Side-chain replacements in a nanobody modelled against a bacterial recombinase

The starting design was a nanobody (VHH) that sat against a largely helical surface of its target, a bacterial recombinase family protein, using all three CDR loops and part of its framework. All structures and binding outcomes described here were computed rather than measured.

Target sequence: MTRDQMKRVLGYVRVSTTEQGDSGAGLEAQRRAIQQRAAERGWQIVAIRQDIGSGRTLNGRHALKQALSELKAHGADGLVVAKLDRLSRSIHDFSGLLEMSRKQGWALVALDFDLDTSTPAGELVANVMASVAQWERRIIGQRTKEGLAVKRAQGVRLGRPRTVPPELEHRIIQRRRAGSSFAAIAAELTTDGIPTPMGGSAWSWATVQRVVRRHLSETVRRR

Starting nanobody sequence: QVQLVESGGGLVQPGGSLRLSCAASGITSGFFITGWYRQAPGKQRELVARSFGGILTNYADSVKGRFTISRDNDKSTVYLQMNSLKPEDTAVYYCNIMWTLSDGSGVGNSWGQGTQVTVSS

Folding the sequences together gives this model.
Amino acid sequence: MTRDQMKRVLGYVRVSTTEQGDSGAGLEAQRRAIQQRAAERGWQIVAIRQDIGSGRTLNGRHALKQALSELKAHGADGLVVAKLDRLSRSIHDFSGLLEMSRKQGWALVALDFDLDTSTPAGELVANVMASVAQWERRIIGQRTKEGLAVKRAQGVRLGRPRTVPPELEHRIIQRRRAGSSFAAIAAELTTDGIPTPMGGSAWSWATVQRVVRRHLSETVRRR
Amino acid sequence: QVQLVESGGGLVQPGGSLRLSCAASGITSGFFITGWYRQAPGKQRELVARSFGGILTNYADSVKGRFTISRDNDKSTVYLQMNSLKPEDTAVYYCNIMWTLSDGSGVGNSWGQGTQVTVSS
Repeated sequence: MTRDQMKRVLGYVRVSTTEQGDSGAGLEAQRRAIQQRAAERGWQIVAIRQDIGSGRTLNGRHALKQALSELKAHGADGLVVAKLDRLSRSIHDFSGLLEMSRKQGWALVALDFDLDTSTPAGELVANVMASVAQWERRIIGQRTKEGLAVKRAQGVRLGRPRTVPPELEHRIIQRRRAGSSFAAIAAELTTDGIPTPMGGSAWSWATVQRVVRRHLSETVRRR
Repeated sequence: QVQLVESGGGLVQPGGSLRLSCAASGITSGFFITGWYRQAPGKQRELVARSFGGILTNYADSVKGRFTISRDNDKSTVYLQMNSLKPEDTAVYYCNIMWTLSDGSGVGNSWGQGTQVTVSS
């Protein structure tokens, strides 16, 4: 999903049973926030779906299930919520929704967190969230902050400060050929703690793009 | 130039409490994932607590109900309140923060140096 392709959205609003006495005001605030963002971005609101309930499980969220089914069927390009906690109560549950949205090809927008996965910045955040469980596995026993510093030092000796180590370049190219976006690759490298060519701790999608473009230029020249 | 400084570790008796602090500097756009991890001698590093924007939190089952992750109003310090401490909580505790570049072009991942927590009678 690219930023320029997101034109039609579903909204989702929810109040708990505790909030039900004030549900009109709270629901209207959520609706206005969704409508305002849609107007700012030029999105068409297909519908705003609503649930009333505790929200502890999806079984009690009929309207959310309906919205997710519509998104899977390509009835809209994205889901917009005013508050992140209307969708999920845990990082693991939310990262599951992010992975679903990527796999099914729709954007997720949470206004209170300023998250929009149709943008490059939002895609980076989503990729970090999707990597959380894998990152925890890589930390166990092998992915400490110390292990990468040794590999970076070895690569710096070979390529001088401005070149990417051949092993890292190969990894980036393989991930790109497998269909990963520049943002997804940058998120993986950052989550893994791999320093940038200049020794920093933050990868940008532009830095990944530059590595890929340089590789392709060198491949053409050798032919 | 992101730096994380942990403090608040030490020796405590079983049933006692400690509050760990992680002061972050060099981040101008708030951090969006904060976490505490621990590593006991001879064991692998494990997640203790994680917070996404102060909105969503997760805890390891072994600490749920006893530990609380939080942050100050200035959003520069992350805390781990540890209550009802047990000998199996003995470990080096590490702060981890993920943050966005101000222009949205990248994501950073920073770790603290670790602070020792020892629970013994």

Residues are numbered sequentially along each chain, without an antibody scheme. In CDR2, F52, I55 and L56 covered a hydrophobic target patch that included L84, I91 and F113, while R50 formed a salt bridge with target E136. The binder's I33 and Y37 rested on target M129 and W135, respectively. CDR3 paired its backbone with that of target W203 and W205.

The first design carried I55F/G108D. Binder I55 had packed against target L84 and F113, while G108 had only grazed target T190, S201 and A202. My reading of the prediction was that the pair weakened binding, so the starting design remained the baseline. No reliable pose emerged, leaving no contacts to show whether the larger ring or the new charge was responsible.

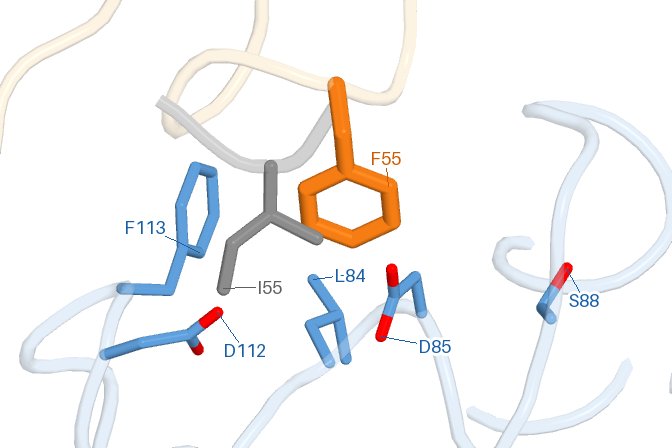
I55F near target L84, D85, S88, D112 and F113, with the old side chain gray, the new one orange and target residues blue. Only one of the repeated predictions is pictured each time, with dashes for its possible hydrogen bonds; only those that persist from model to model count as bonds in the text.

The next replacement was L56F, at a CDR2 leucine that had touched target L84, R89, I91 and F94. For the complex, this was predicted to be an affinity-enhancing change, and the design became the baseline. F56 kept those partners and added S88 and S90. Elsewhere, binder F32 gained target M129 and binder I55 gained target D85, while binder F52 lost target F113. The broad aromatic ring probably covered the target loop more fully than leucine could.

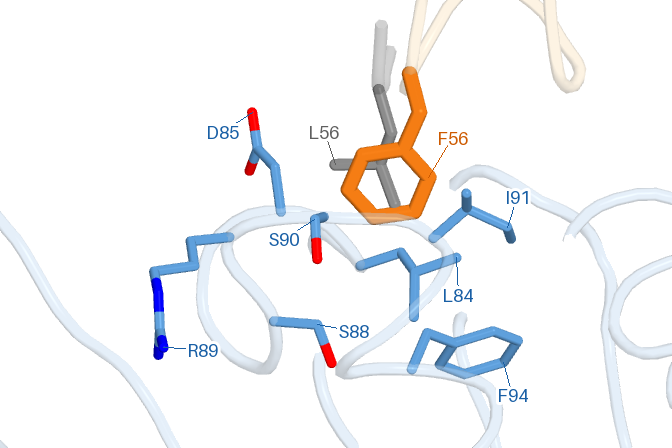
L56F among target L84, S88, R89, S90, I91 and F94.

In F52R/S105K, the old phenylalanine had rested on target I91 and V132, and the serine had shared a backbone hydrogen bond with target W205. Predicted binding after these replacements was far worse than that of the baseline, and the binder could not be placed with confidence. Burying a charged arginine among hydrophobic residues was a plausible cause, although its effect could not be separated from the lysine's.

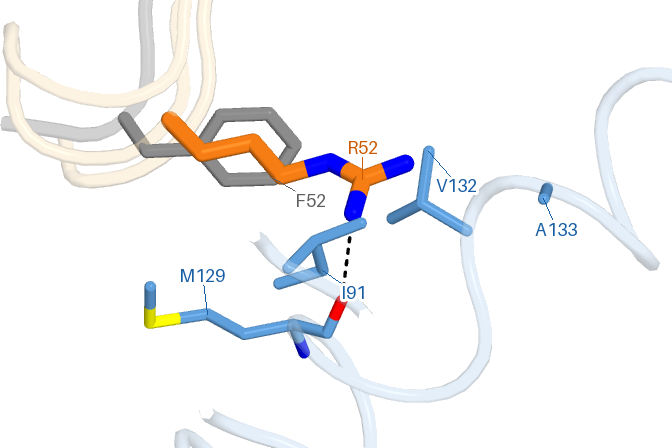
F52R beside target I91, M129, V132 and A133.

V107W altered a CDR3 valine that had packed against target L124 and V128 while its backbone hydrogen-bonded to target T190 and W203. It seemed from the modelling that this variant bound far less strongly than the baseline. No dependable pose was found. The indole was probably too large for the valine's space, and making room would have strained the backbone bonds.

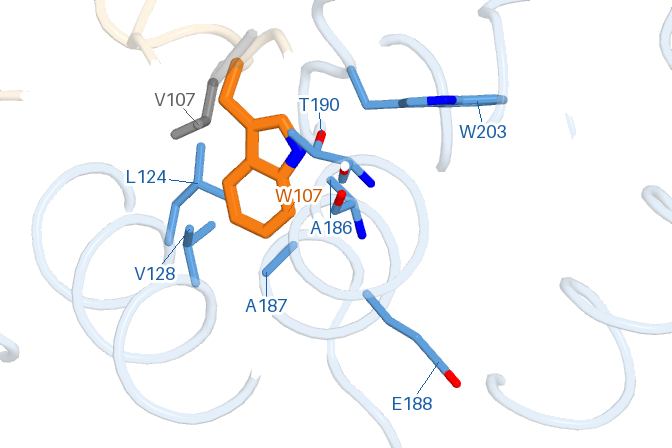
V107W laid onto the earlier pose, near target L124, V128, T190 and W203.

G53T/G106F gave side chains to two glycines. G53 in CDR2 had brushed target F113, and G106 in CDR3 had lightly touched target L124, W203 and S204. I took the computed result to mean that the pair greatly weakened binding. The complex was too uncertain to yield contacts. Glycine permits close approaches and unusual backbone angles, and either replacement might have removed that freedom.

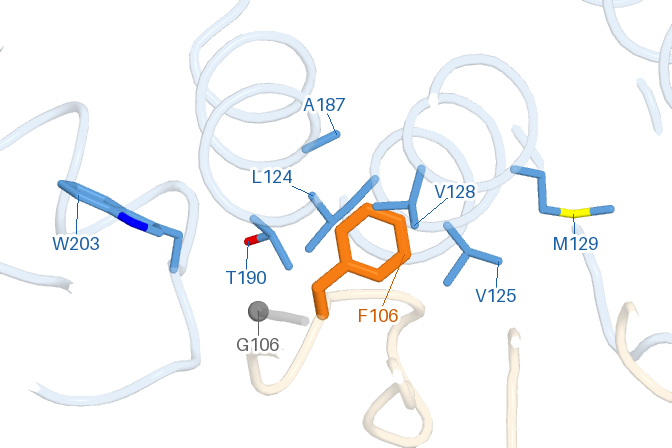
G106F laid onto the earlier pose, near target L124, V125, V128 and W203.

G53L/M98F changed the same CDR2 glycine together with a CDR3 methionine that had lain against target V132 and T191. In the modelled complex the pair enhanced affinity, and both replacements entered the baseline. L53 packed against target F113 and M129, and F98 against target V128 and W135. Framework residues Y37 and W111 also reached target I139, although binder F32, I33 and R50 each lost some packing. Fuller hydrophobic coverage may have explained the gain, but neither replacement could be credited alone.

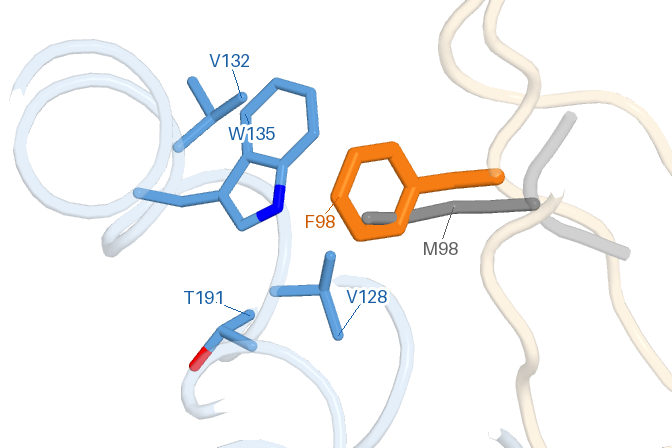
M98F beside target V128, V132, W135 and T191.

S105H/N109I lay wholly in CDR3. S105 had both packed against target W205 and bonded to its backbone, whereas N109 had only skimmed target W135, T190 and S201. Binding after the change was computed to be worse than that of the baseline. The pose shifted, leaving H105 in faint contact with target P120 and L124 and I109 without a consistent partner. Binder Y37 also lost target W135 and E136. Losing these contacts and the W205 bond probably contributed, whichever replacement caused the movement.

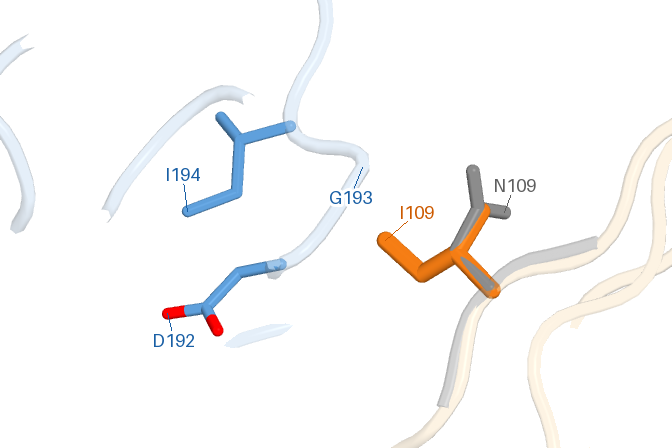
N109I near target D192, G193 and I194, with the old binder laid onto the new pose.

S105F/G106W placed aromatic rings at the serine bonded to target W205 and at the adjacent glycine, which had grazed target L124, W203 and S204. The variant appeared, in prediction, to bind far less strongly than the baseline. It had no trustworthy pose, and I inferred that this closely paired stretch of CDR3 might lack room for one or both rings.

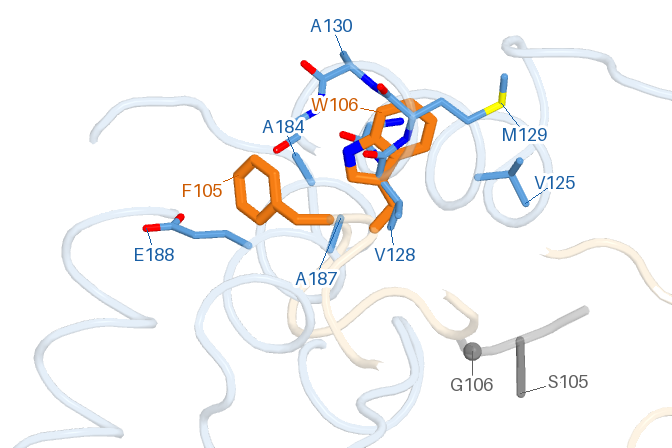
S105F/G106W laid onto the earlier pose, near target V125, V128, M129, A184 and A187.

R50A trimmed the CDR2 arginine that had formed the salt bridge with target E136. My interpretation of the calculation was that it weakened binding severely. No convincing placement of the binder remained. Because this replacement stood alone, it pointed directly to the arginine, most likely because alanine offered neither the reach nor the charge to pair with the glutamate.

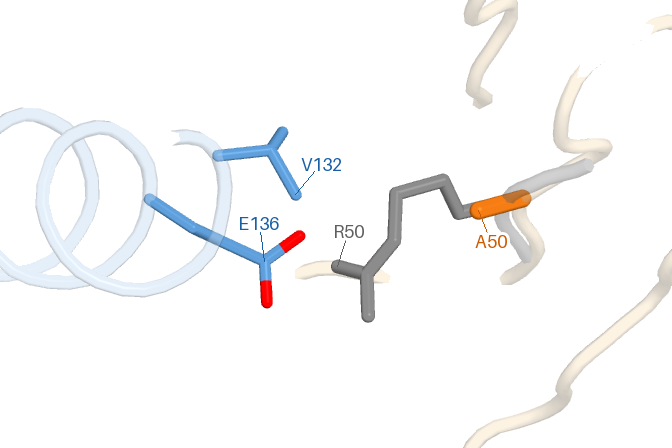
R50A laid onto the earlier pose, beside target V132 and E136.

L53N/S105G replaced the leucine lying on target F113 and M129 and the serine lying on target W205. For the binder in complex, the expected effect was higher affinity, and this design became the baseline. N53 retained contact with F113, and G105 kept the backbone bond to W205. Binder F32, I33 and R50 regained target F113, V128 and V132, respectively, while Y37 and W111 gave up some framework contacts. A less bulky residue at 53 or a more flexible backbone at 105 may have let the loops settle, but the two were not tested apart.

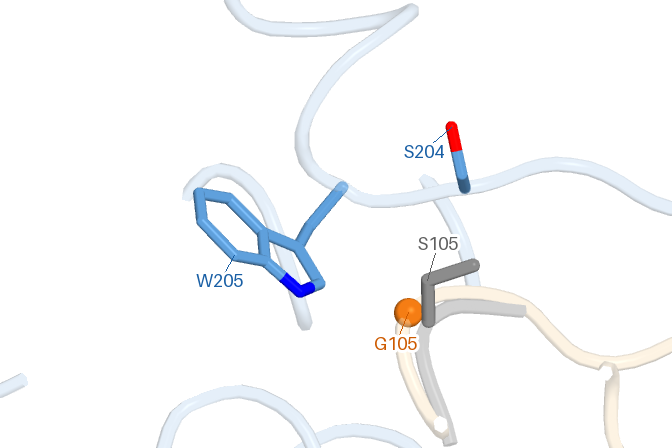
S105G beside target S204 and W205.

In I33M/G105F, the CDR1 isoleucine had touched target V128, M129 and V132, and the glycine had supplied the bond to target W205. Modelled binding after these replacements was poorer than the baseline's. M33 packed against target W135 instead, while F105 kept the backbone bond and packed against target P120 and W205. Binder N109 lost its hydrogen bond to target T190, and binder F52 and F98 lost some packing. The new contacts apparently did not repay these losses, though neither replacement could be singled out.

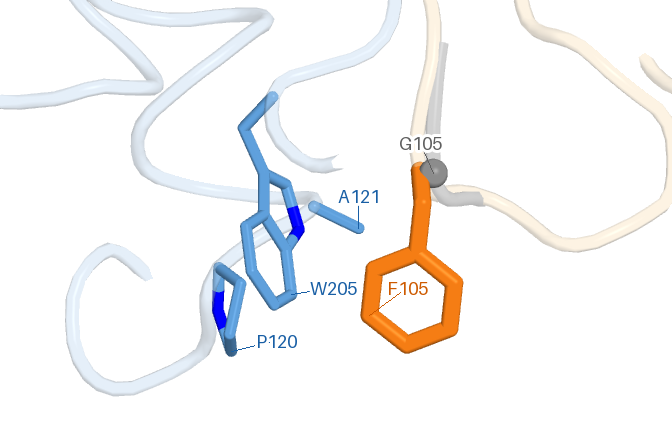
G105F beside target P120, A121 and W205.

R50N/G106L changed the arginine, which by then had both packed against and hydrogen-bonded to target V132 as well as pairing with E136, and the glycine near target L124, W203 and S204. The prediction suggested that this variant bound much less strongly than the baseline. Its pose was unresolved. Loss of the salt bridge could have sufficed, given R50A, although crowding at 106 may have added to it.

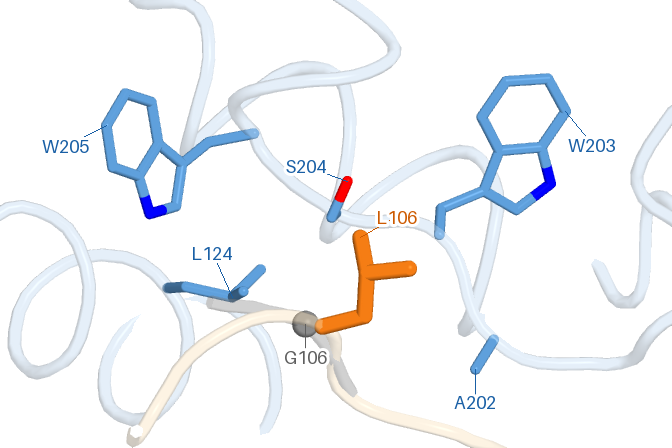
G106L laid onto the earlier pose, near target L124 and A202 through W205.

G104T replaced a CDR3 glycine that had made only glancing contact with target A121. I judged from the prediction that it weakened binding. T104 merely brushed target S204 and W205. Binder Y37 and I55 gained contacts, while I33, F52 and F98 lost target V128, A133 and V132, respectively. The local contacts did not explain the result, although a branched side chain might have restricted the loop.

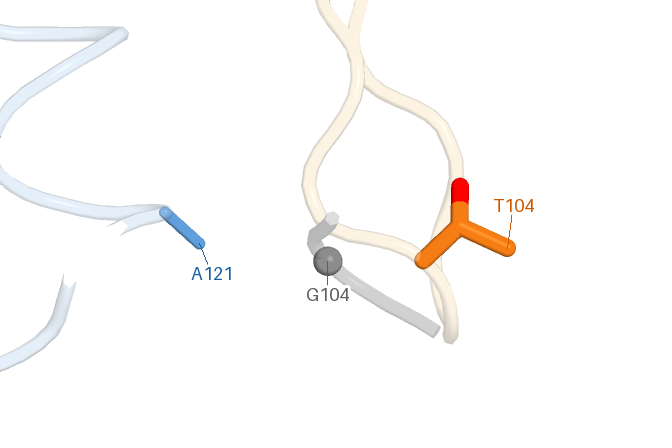
G104T near target A121.

R50K/V107A altered the arginine paired with target E136 and the valine seated on target L124 and V128. In the computed complex this was a strongly affinity-reducing change, and no pose could be assigned with confidence. Lysine kept the charge but lacked arginine's hydrogen-bonding geometry, and alanine would have filled less of the valine's space. Either or both could have been responsible.

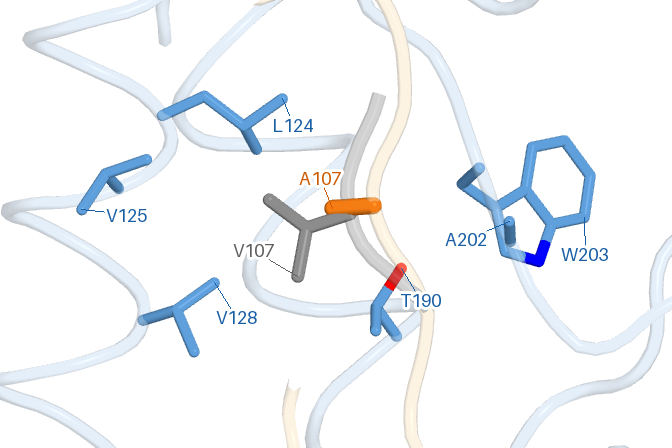
V107A laid onto the earlier pose, near target L124, V128, T190 and W203.

The best design overall was the baseline established by L53N/S105G. It differed from the start by G53N/L56F/M98F/G105 in place of S105, had a confidently modelled interface, and was predicted to bind far better.

Final nanobody sequence: QVQLVESGGGLVQPGGSLRLSCAASGITSGFFITGWYRQAPGKQRELVARSFNGIFTNYADSVKGRFTISRDNDKSTVYLQMNSLKPEDTAVYYCNIFWTLSDGGGVGNSWGQGTQVTVSS

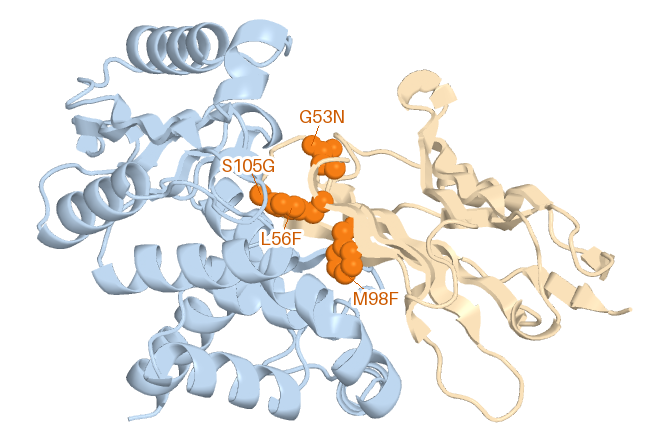
The final complex, with the target pale blue, the binder pale orange and side chains that differ from the start as orange spheres.

Taken together, the predictions favored hydrophobic coverage of two target regions. Binder I55 and an aromatic residue at 56 covered the patch around target L84, with L56F the only gain traced to a single replacement. Binder F32, I33, F52 and F98 covered the target helix from V128 to W135. Position 53 accepted either leucine or asparagine beside target F113. The predictions also favored arginine at 50 opposite target E136, a medium-sized valine at 107, and a slim CDR3 backbone paired with target W203 and W205, with glycines at 104 to 106. They argued against replacing R50, enlarging V107 or putting threonine at 104. On the weaker evidence of paired replacements, they also discouraged charge at 52, bulk at 105 or 106, and shrinking V107.